# Fitting a nanobody around an acidic loop

An aspartate sits on a loop of the target, a DUF7668 domain-containing protein from Gammaproteobacteria, and the starting nanobody nestles its CDR2 loop against it. Nearby, the nanobody's CDR3 lies across the target's strands.

Target sequence: MTVPIVKDEETQQPIPTIWRDTIVKIVDAIRFNNIDDFNAIPYVKGVSEKDAEGFQENIEDYGCRLTNLPDATWQSSTCQWMREYWDALIDLYTVEEGESDLALYLRVHEKGQKFEFEVMSIHVG

Starting nanobody: EVQLVESGGGLVKPGGSLRLSCAASGFTFSDYALAWFRQAPGKEREFVSAIYRVERNWYADSVKGRFTISRDNAKNSLYLQMNSLRAEDTAVYYCAARSRWYISGSFEDFGQYWGQGTLVTVSS

Here is the predicted structure of the unmutated complex.
Amino acid sequence: MTVPIVKDEETQQPIPTIWRDTIVKIVDAIRFNNIDDFNAIPYVKGVSEKDAEGFQENIEDYGCRLTNLPDATWQSSTCQWMREYWDALIDLYTVEEGESDLALYLRVHEKGQKFEFEVMSIHVG
Amino acid sequence: EVQLVESGGGLVKPGGSLRLSCAASGFTFSDYALAWFRQAPGKEREFVSAIYRVERNWYADSVKGRFTISRDNAKNSLYLQMNSLRAEDTAVYYCAARSRWYISGSFEDFGQYWGQGTLVTVSS
Repeated sequence: MTVPIVKDEETQQPIPTIWRDTIVKIVDAIRFNNIDDFNAIPYVKGVSEKDAEGFQENIEDYGCRLTNLPDATWQSSTCQWMREYWDALIDLYTVEEGESDLALYLRVHEKGQKFEFEVMSIHVG
Repeated sequence: EVQLVESGGGLVKPGGSLRLSCAASGFTFSDYALAWFRQAPGKEREFVSAIYRVERNWYADSVKGRFTISRDNAKNSLYLQMNSLRAEDTAVYYCAARSRWYISGSFEDFGQYWGQGTLVTVSS
């Protein structure tokens, strides 16, 4: 089933279907700690080496390794319209524990008919 | 308005047990990470335990094996079961809550919201 884009400041919404492929690519690039692959993803704001190290440090502090992003994440991951962009939290999965409290925090900007993705953090949340 | 109200503190002998409770209101409880901190007289507030929305629990080394954190989302309540209490556990215990959207790099900056505390005294 296709999940639409919703601009509602009052409610959280499931992650729109059209964002999901890009989000999977973001997670894969972070999972493999590959900054070149990350910065090559279309419509994703690039990150510095310092930012990439920060993501890895937070994952290491959690004590697990990320898996690929499974379809199960779409049942719990959420976004909300913030007047000029969406904030999104993507629930991450791990090899050791499966479902985890690690989240990928994204900001999604509408640019004409396209969407731009900005990785804000990976954190326990 | 967000409110966190601790209860269950009191006087207990070394080796004894207490169960602390924290009643929460003003937010969607199941979306929040929750924690216990404590502050002994003349010392800085220190992390005790945290529980996140997906079953992962965290404990300070000093309480690991003796304290158990739990939550009941249906009752909007956080608990701390404290067993094998020691004199050094004497402190005011605080409940803290953090939205999953709130970004913090350390347990010391955990609390977006804090309760007023409940006193635990462990003494002969």

Residues are numbered sequentially along each chain, without an antibody numbering scheme. The structures and effects on binding are a prediction model's guesses, presumably sensible ones, and none has been measured.

## CDR2 and the loop around D101

The first trial is E55->G in CDR2, and computed binding goes up. The glutamate only grazes target D101, whereas glycine makes a backbone hydrogen bond to it. Removing a negative charge beside an aspartate probably helps, as may glycine's flexibility. This becomes the best design so far.

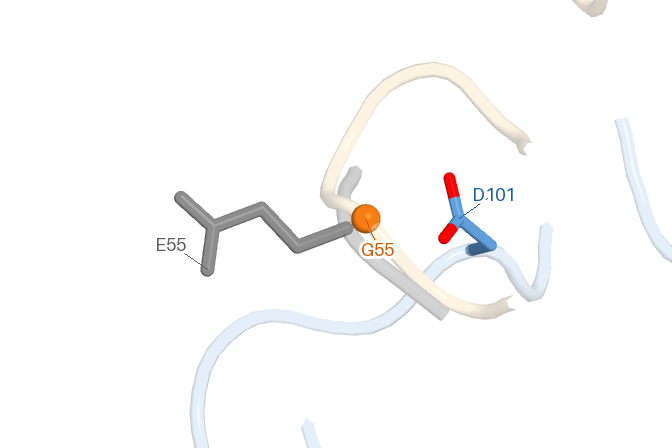
E55->G beside target D101, with the old side chain in gray, the new residue in orange and the target's residues in blue. Dashes in these pictures mark polar contacts in a single prediction; the discussion ignores those that don't recur across predictions.

G55->V/R56->M is strongly disfavored by the calculation. Before the change, both backbones hydrogen-bond to target D101, and R56 also engages target Y62 and forms a salt bridge with E97. Afterward, the nanobody has no reliable placement. Lost charge, a stiffer backbone or both could be responsible.

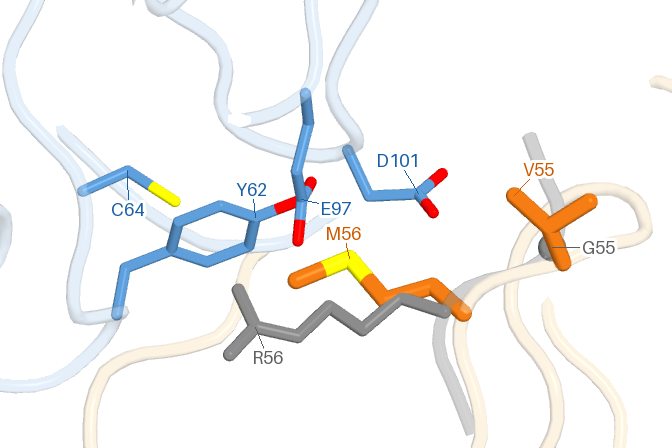
G55->V/R56->M laid onto the earlier pose, with target Y62, C64, E97 and D101.

With Y52->V, computed binding drops sharply. The tyrosine rests against target D101, V124 and G125. Valine no longer reaches G125, and binder R56 stops leaning on D101, suggesting that a broad ring fills this space better than a short, branched side chain.

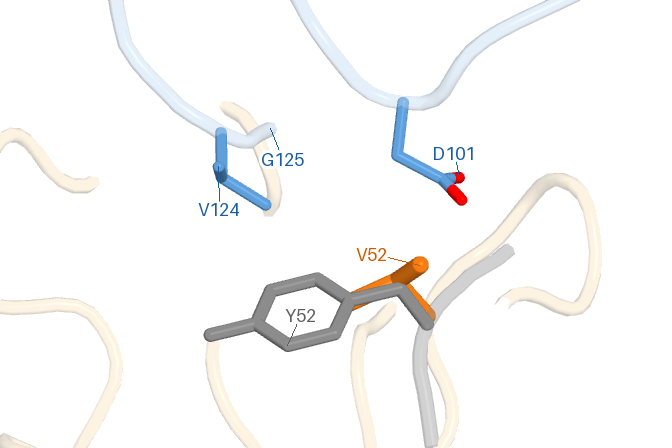
Y52->V with target D101, V124 and G125.

## The arginines facing D91

The calculation heavily disfavors R100->T/W101->T in CDR3. Binder R100 lies against target L89 and pairs with D91, while W101 spreads over target Q12, T78, C79, D87, A88 and L89. With threonines, no convincing complex emerges. They offer neither the charge nor the broad surface, though the trial cannot separate those losses.

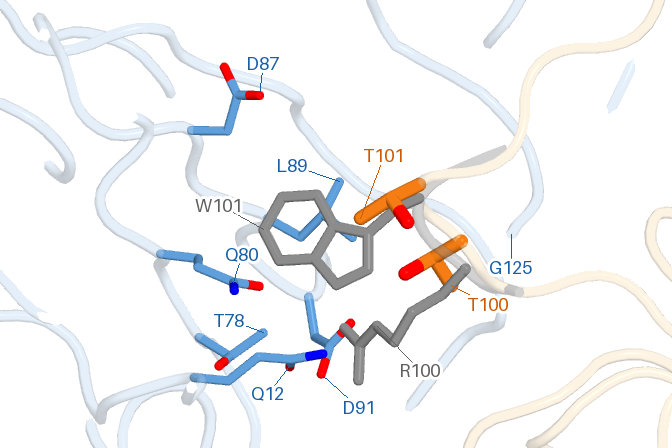
R100->T/W101->T laid onto the earlier pose, with target residues including T78, D87, L89 and D91.

Back in CDR2, R53->Q/R56->Y sends computed binding far down. The arginines form salt bridges with target D91 and E97, respectively, and the variant cannot be placed with confidence. Neutral replacements plausibly leave these acids without suitable partners.

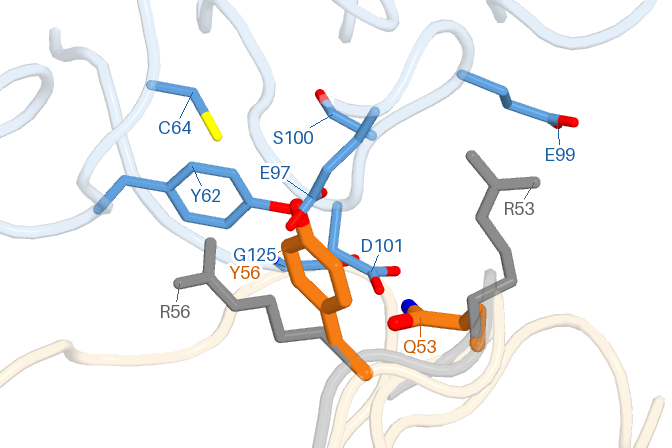
R53->Q/R56->Y overlaid on the earlier pose, near target Y62, E97 and D101.

R53->S on its own is also strongly disfavored by the calculation. The arginine links target D91, through its charge, to D101, through its backbone. Serine is short and neutral, and the predicted pose becomes uncertain. Changing this position alone is enough to unsettle the model.

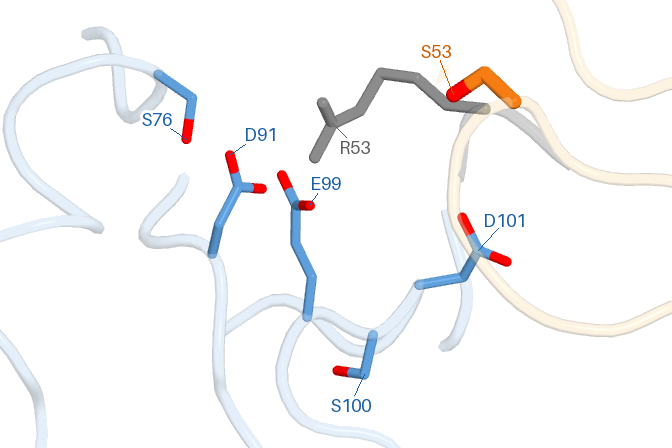
R53->S with target S76, D91, E99, S100 and D101.

## Around target Y105, H123 and V124

The next trial, N57->T/I103->T, is favored by the calculation. Position 57 in CDR2 has no lasting target contact in either form. In CDR3, T103 stays against target Y105 but trades H123 for S121. Among other shifts, binder R98 gains a hydrogen bond to the backbone of target V124. Neither mutation can take the credit from this trial alone, and both are carried forward.

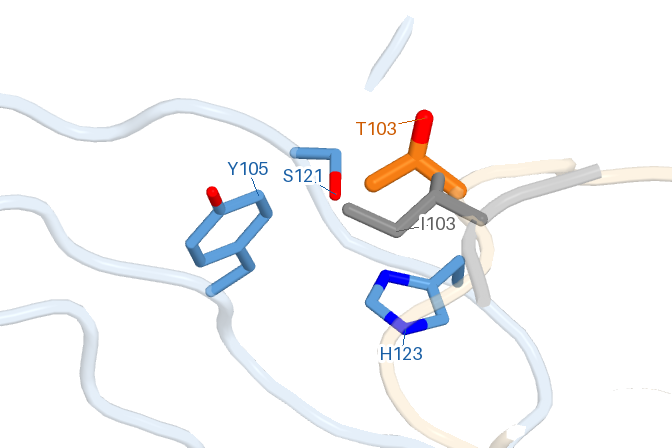
I103->T with target Y105, S121 and H123.

G105->S leaves computed binding about level. This CDR3 glycine only brushes target N58 and V124, while serine hydrogen-bonds to N58. Binder T103 meanwhile loses touch with target S121. An added hydrogen bond need not bring a net gain, and the glycine stays.

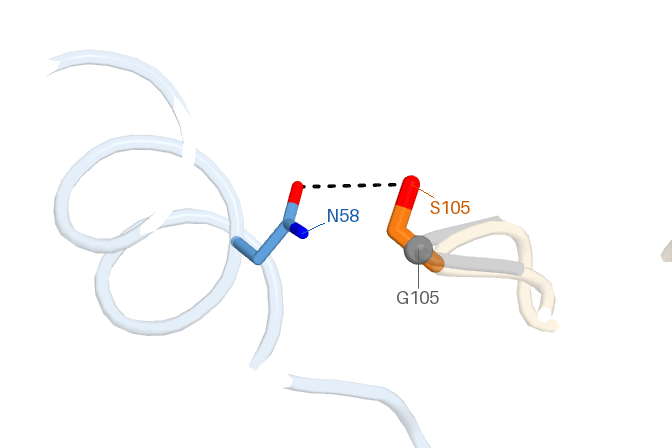
G105->S beside target N58.

Computed binding rises with Y52->F/W58->Y. In the best design so far, Y52 touches target D101 and V124, and phenylalanine reaches G125 as well. W58 has no stable contact at this stage, while tyrosine lightly meets target Y62 and V124. The slightly smaller rings may settle more comfortably, though their contributions are not separated. Both are kept.

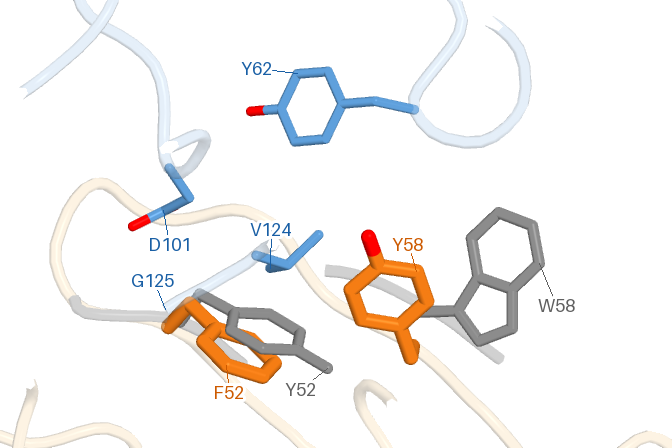
Y52->F/W58->Y with target Y62, D101, V124 and G125.

## The strand carrying L89 and D91

V54->K/R100->T brings a steep fall in computed binding. Binder V54 sits against target E99, S100 and D101, while R100 contacts target L89, D91 and the backbone of S76. The variant has no dependable pose. Lysine might seem suited to an acidic loop, but any benefit is apparently outweighed by losing valine's fit, arginine's salt bridge or both.

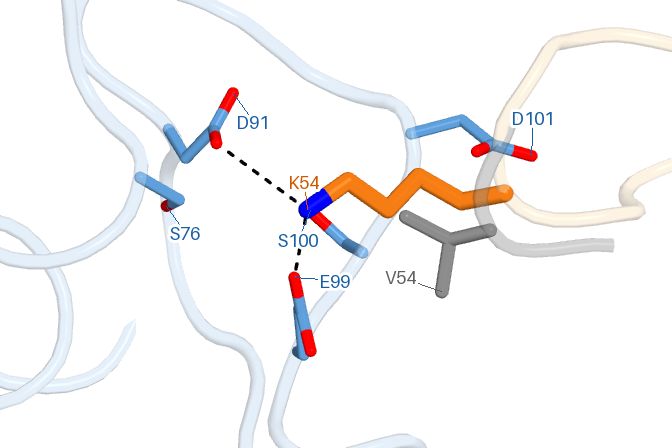
V54->K with target S76, D91, E99, S100 and D101.

The calculation favors T103->I, which restores the starting residue. Threonine now touches target Y105 and H123, and isoleucine keeps those while reaching L89. A larger nonpolar side chain seems to suit this patch, and it joins the best design so far. This hints that N57->T drove the earlier paired gain, although the surrounding residues have since changed.

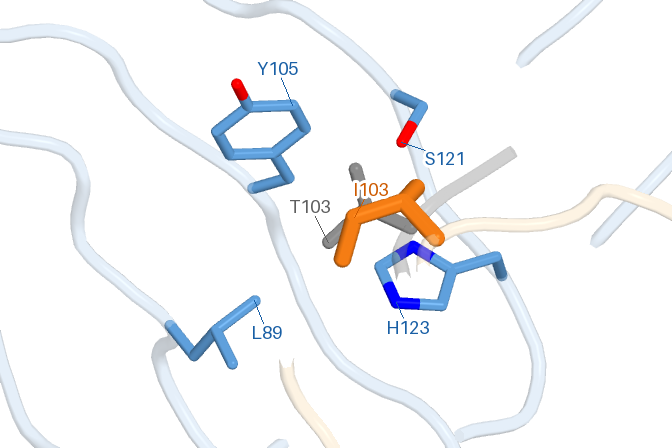
T103->I with target L89, Y105, S121 and H123.

With R53->K/G55->Y, computed binding goes down. Lysine preserves the salt bridge to target D91, and both positions retain their backbone hydrogen bonds to D101. The losses appear in CDR3, where R98, R100 and W101 let go of target V124, S76 and Q80, respectively. Either mutation might nudge the whole nanobody.

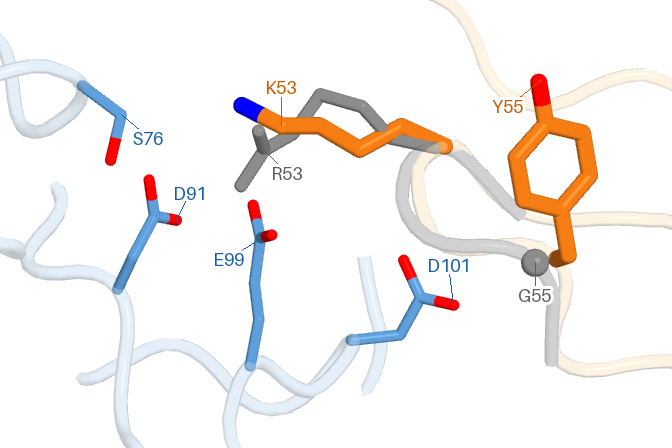
R53->K/G55->Y with target S76, D91, E99 and D101.

R53->Y/R56->L is disfavored by a wide margin in the calculation. The arginines that pair with target D91 and E97 give way to uncharged side chains, and no trustworthy placement remains. Hydrophobic bulk appears to be a poor substitute for charge here.

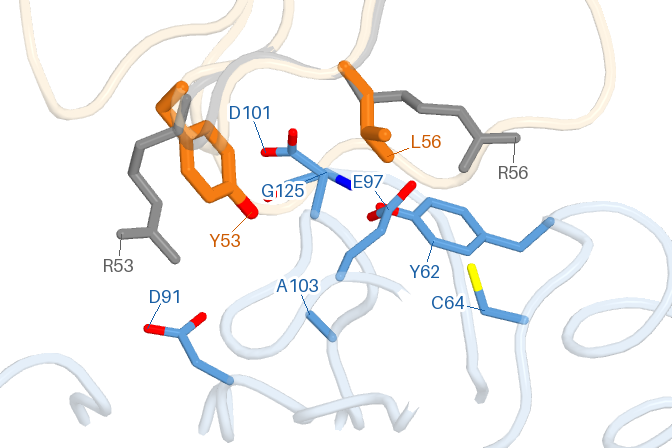
R53->Y/R56->L laid onto the earlier pose, with target residues including Y62, D91, E97 and D101.

Computed binding falls a long way with F52->Y/R53->N. The ring at 52 keeps its contacts with target D101, V124 and G125. Asparagine holds the backbone hydrogen bond to target D101 but loses the salt bridge to D91. Given the result for R53->S, that loss is the likelier cause.

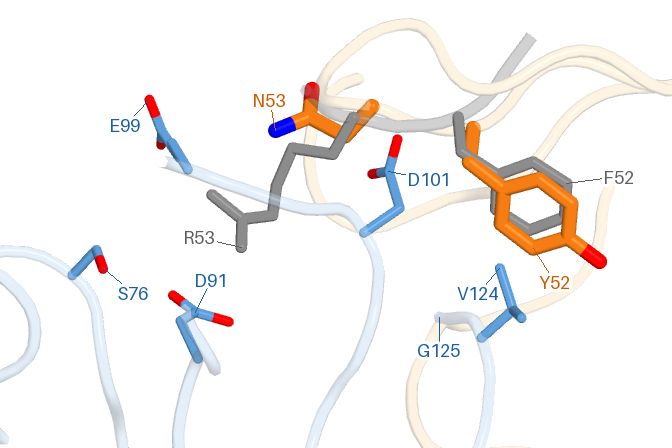
F52->Y/R53->N with target residues including D91, D101, V124 and G125.

## Beside the target's C-terminus

F52->Y/R98->K makes little difference to computed binding. Tyrosine touches the same residues as phenylalanine, while lysine gives up the hydrogen bond from R98 in CDR3 to the backbone of target V124. Binder R100 also loses its bond to target S76. These bonds seem dispensable here, and the best design so far is unchanged.

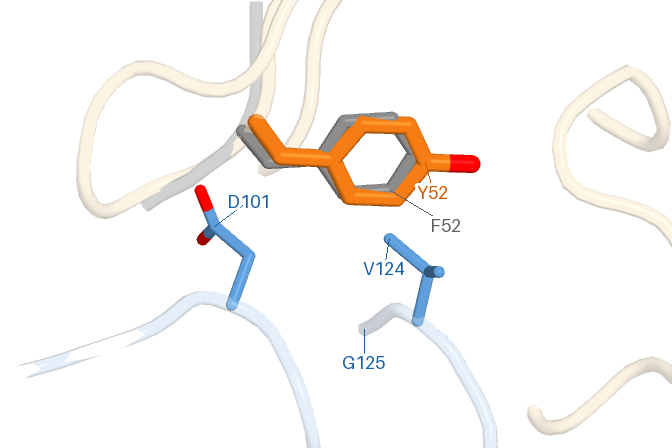
F52->Y with target D101, V124 and G125.

The calculation disfavors R98->F. Phenylalanine loses the bond to target V124, but so does lysine, so that alone is an unlikely explanation. The ring may instead rearrange CDR3: binder I103 leaves target Y105 and W101 leaves target Q80, while binder S104 and S106 pick up target Y105 and D87, respectively.

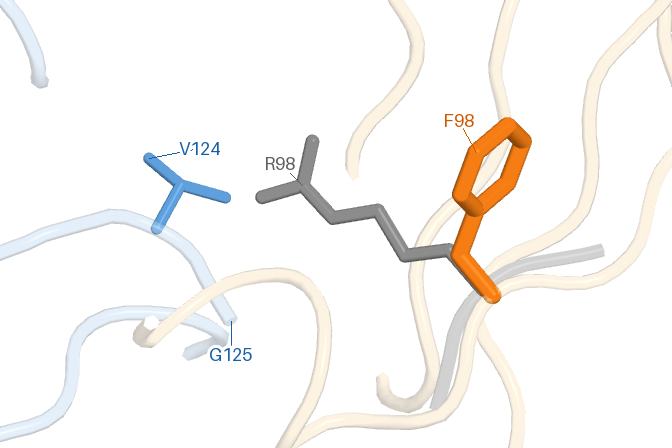
R98->F with target V124 and G125.

S104->L lowers computed binding. The CDR3 serine skims target H123 and V124, and leucine finds no consistent partner. Binder R100 loses its bond to target S76, but that also happens without penalty in F52->Y/R98->K. The contacts do not explain this result.

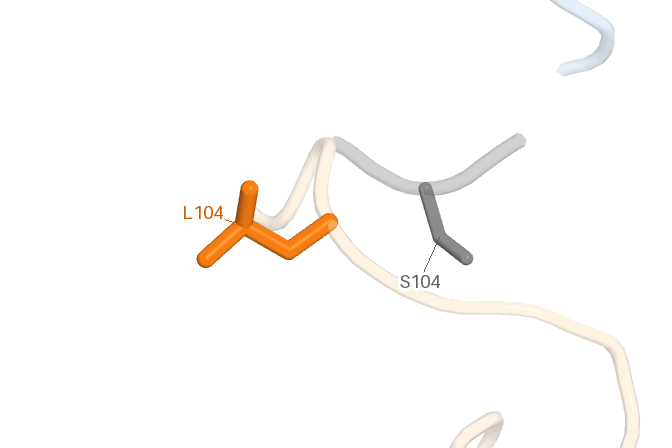
S104->L, with no target residue close enough to be drawn.

## The whole interface

The best design overall comes from the T103->I trial. It differs from the start by Y52->F/E55->G/N57->T/W58->Y, its computed binding is far higher, and its interface is predicted with confidence.

Final nanobody: EVQLVESGGGLVKPGGSLRLSCAASGFTFSDYALAWFRQAPGKEREFVSAIFRVGRTYYADSVKGRFTISRDNAKNSLYLQMNSLRAEDTAVYYCAARSRWYISGSFEDFGQYWGQGTLVTVSS

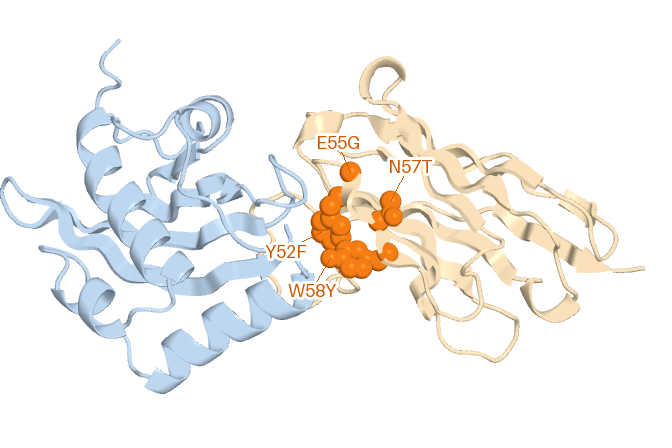
The final complex, with the target in pale blue, the binder in pale orange and the side chains that differ from the start as orange spheres.

The predictions favor positive charge facing the target's acids, with binder R53 and R100 at D91 and binder R56 at E97. The evidence is clearest for R53, since the other two change only alongside another mutation. Around target D101, they favor a CDR2 that offers backbone hydrogen bonds, with an aromatic ring at 52 and glycine at 55. The best design also has valine at 54 and tyrosine at 58, neither tested alone.

Across the target's strands, the preferred CDR3 supplies a broad tryptophan at 101 and a nonpolar isoleucine at 103, while position 98 appears to accept arginine or lysine. The predictions argue against neutralizing the salt-bridging arginines, shrinking 52 to valine, placing glutamate at 55, or adding hydrophobic bulk at 98 or 104.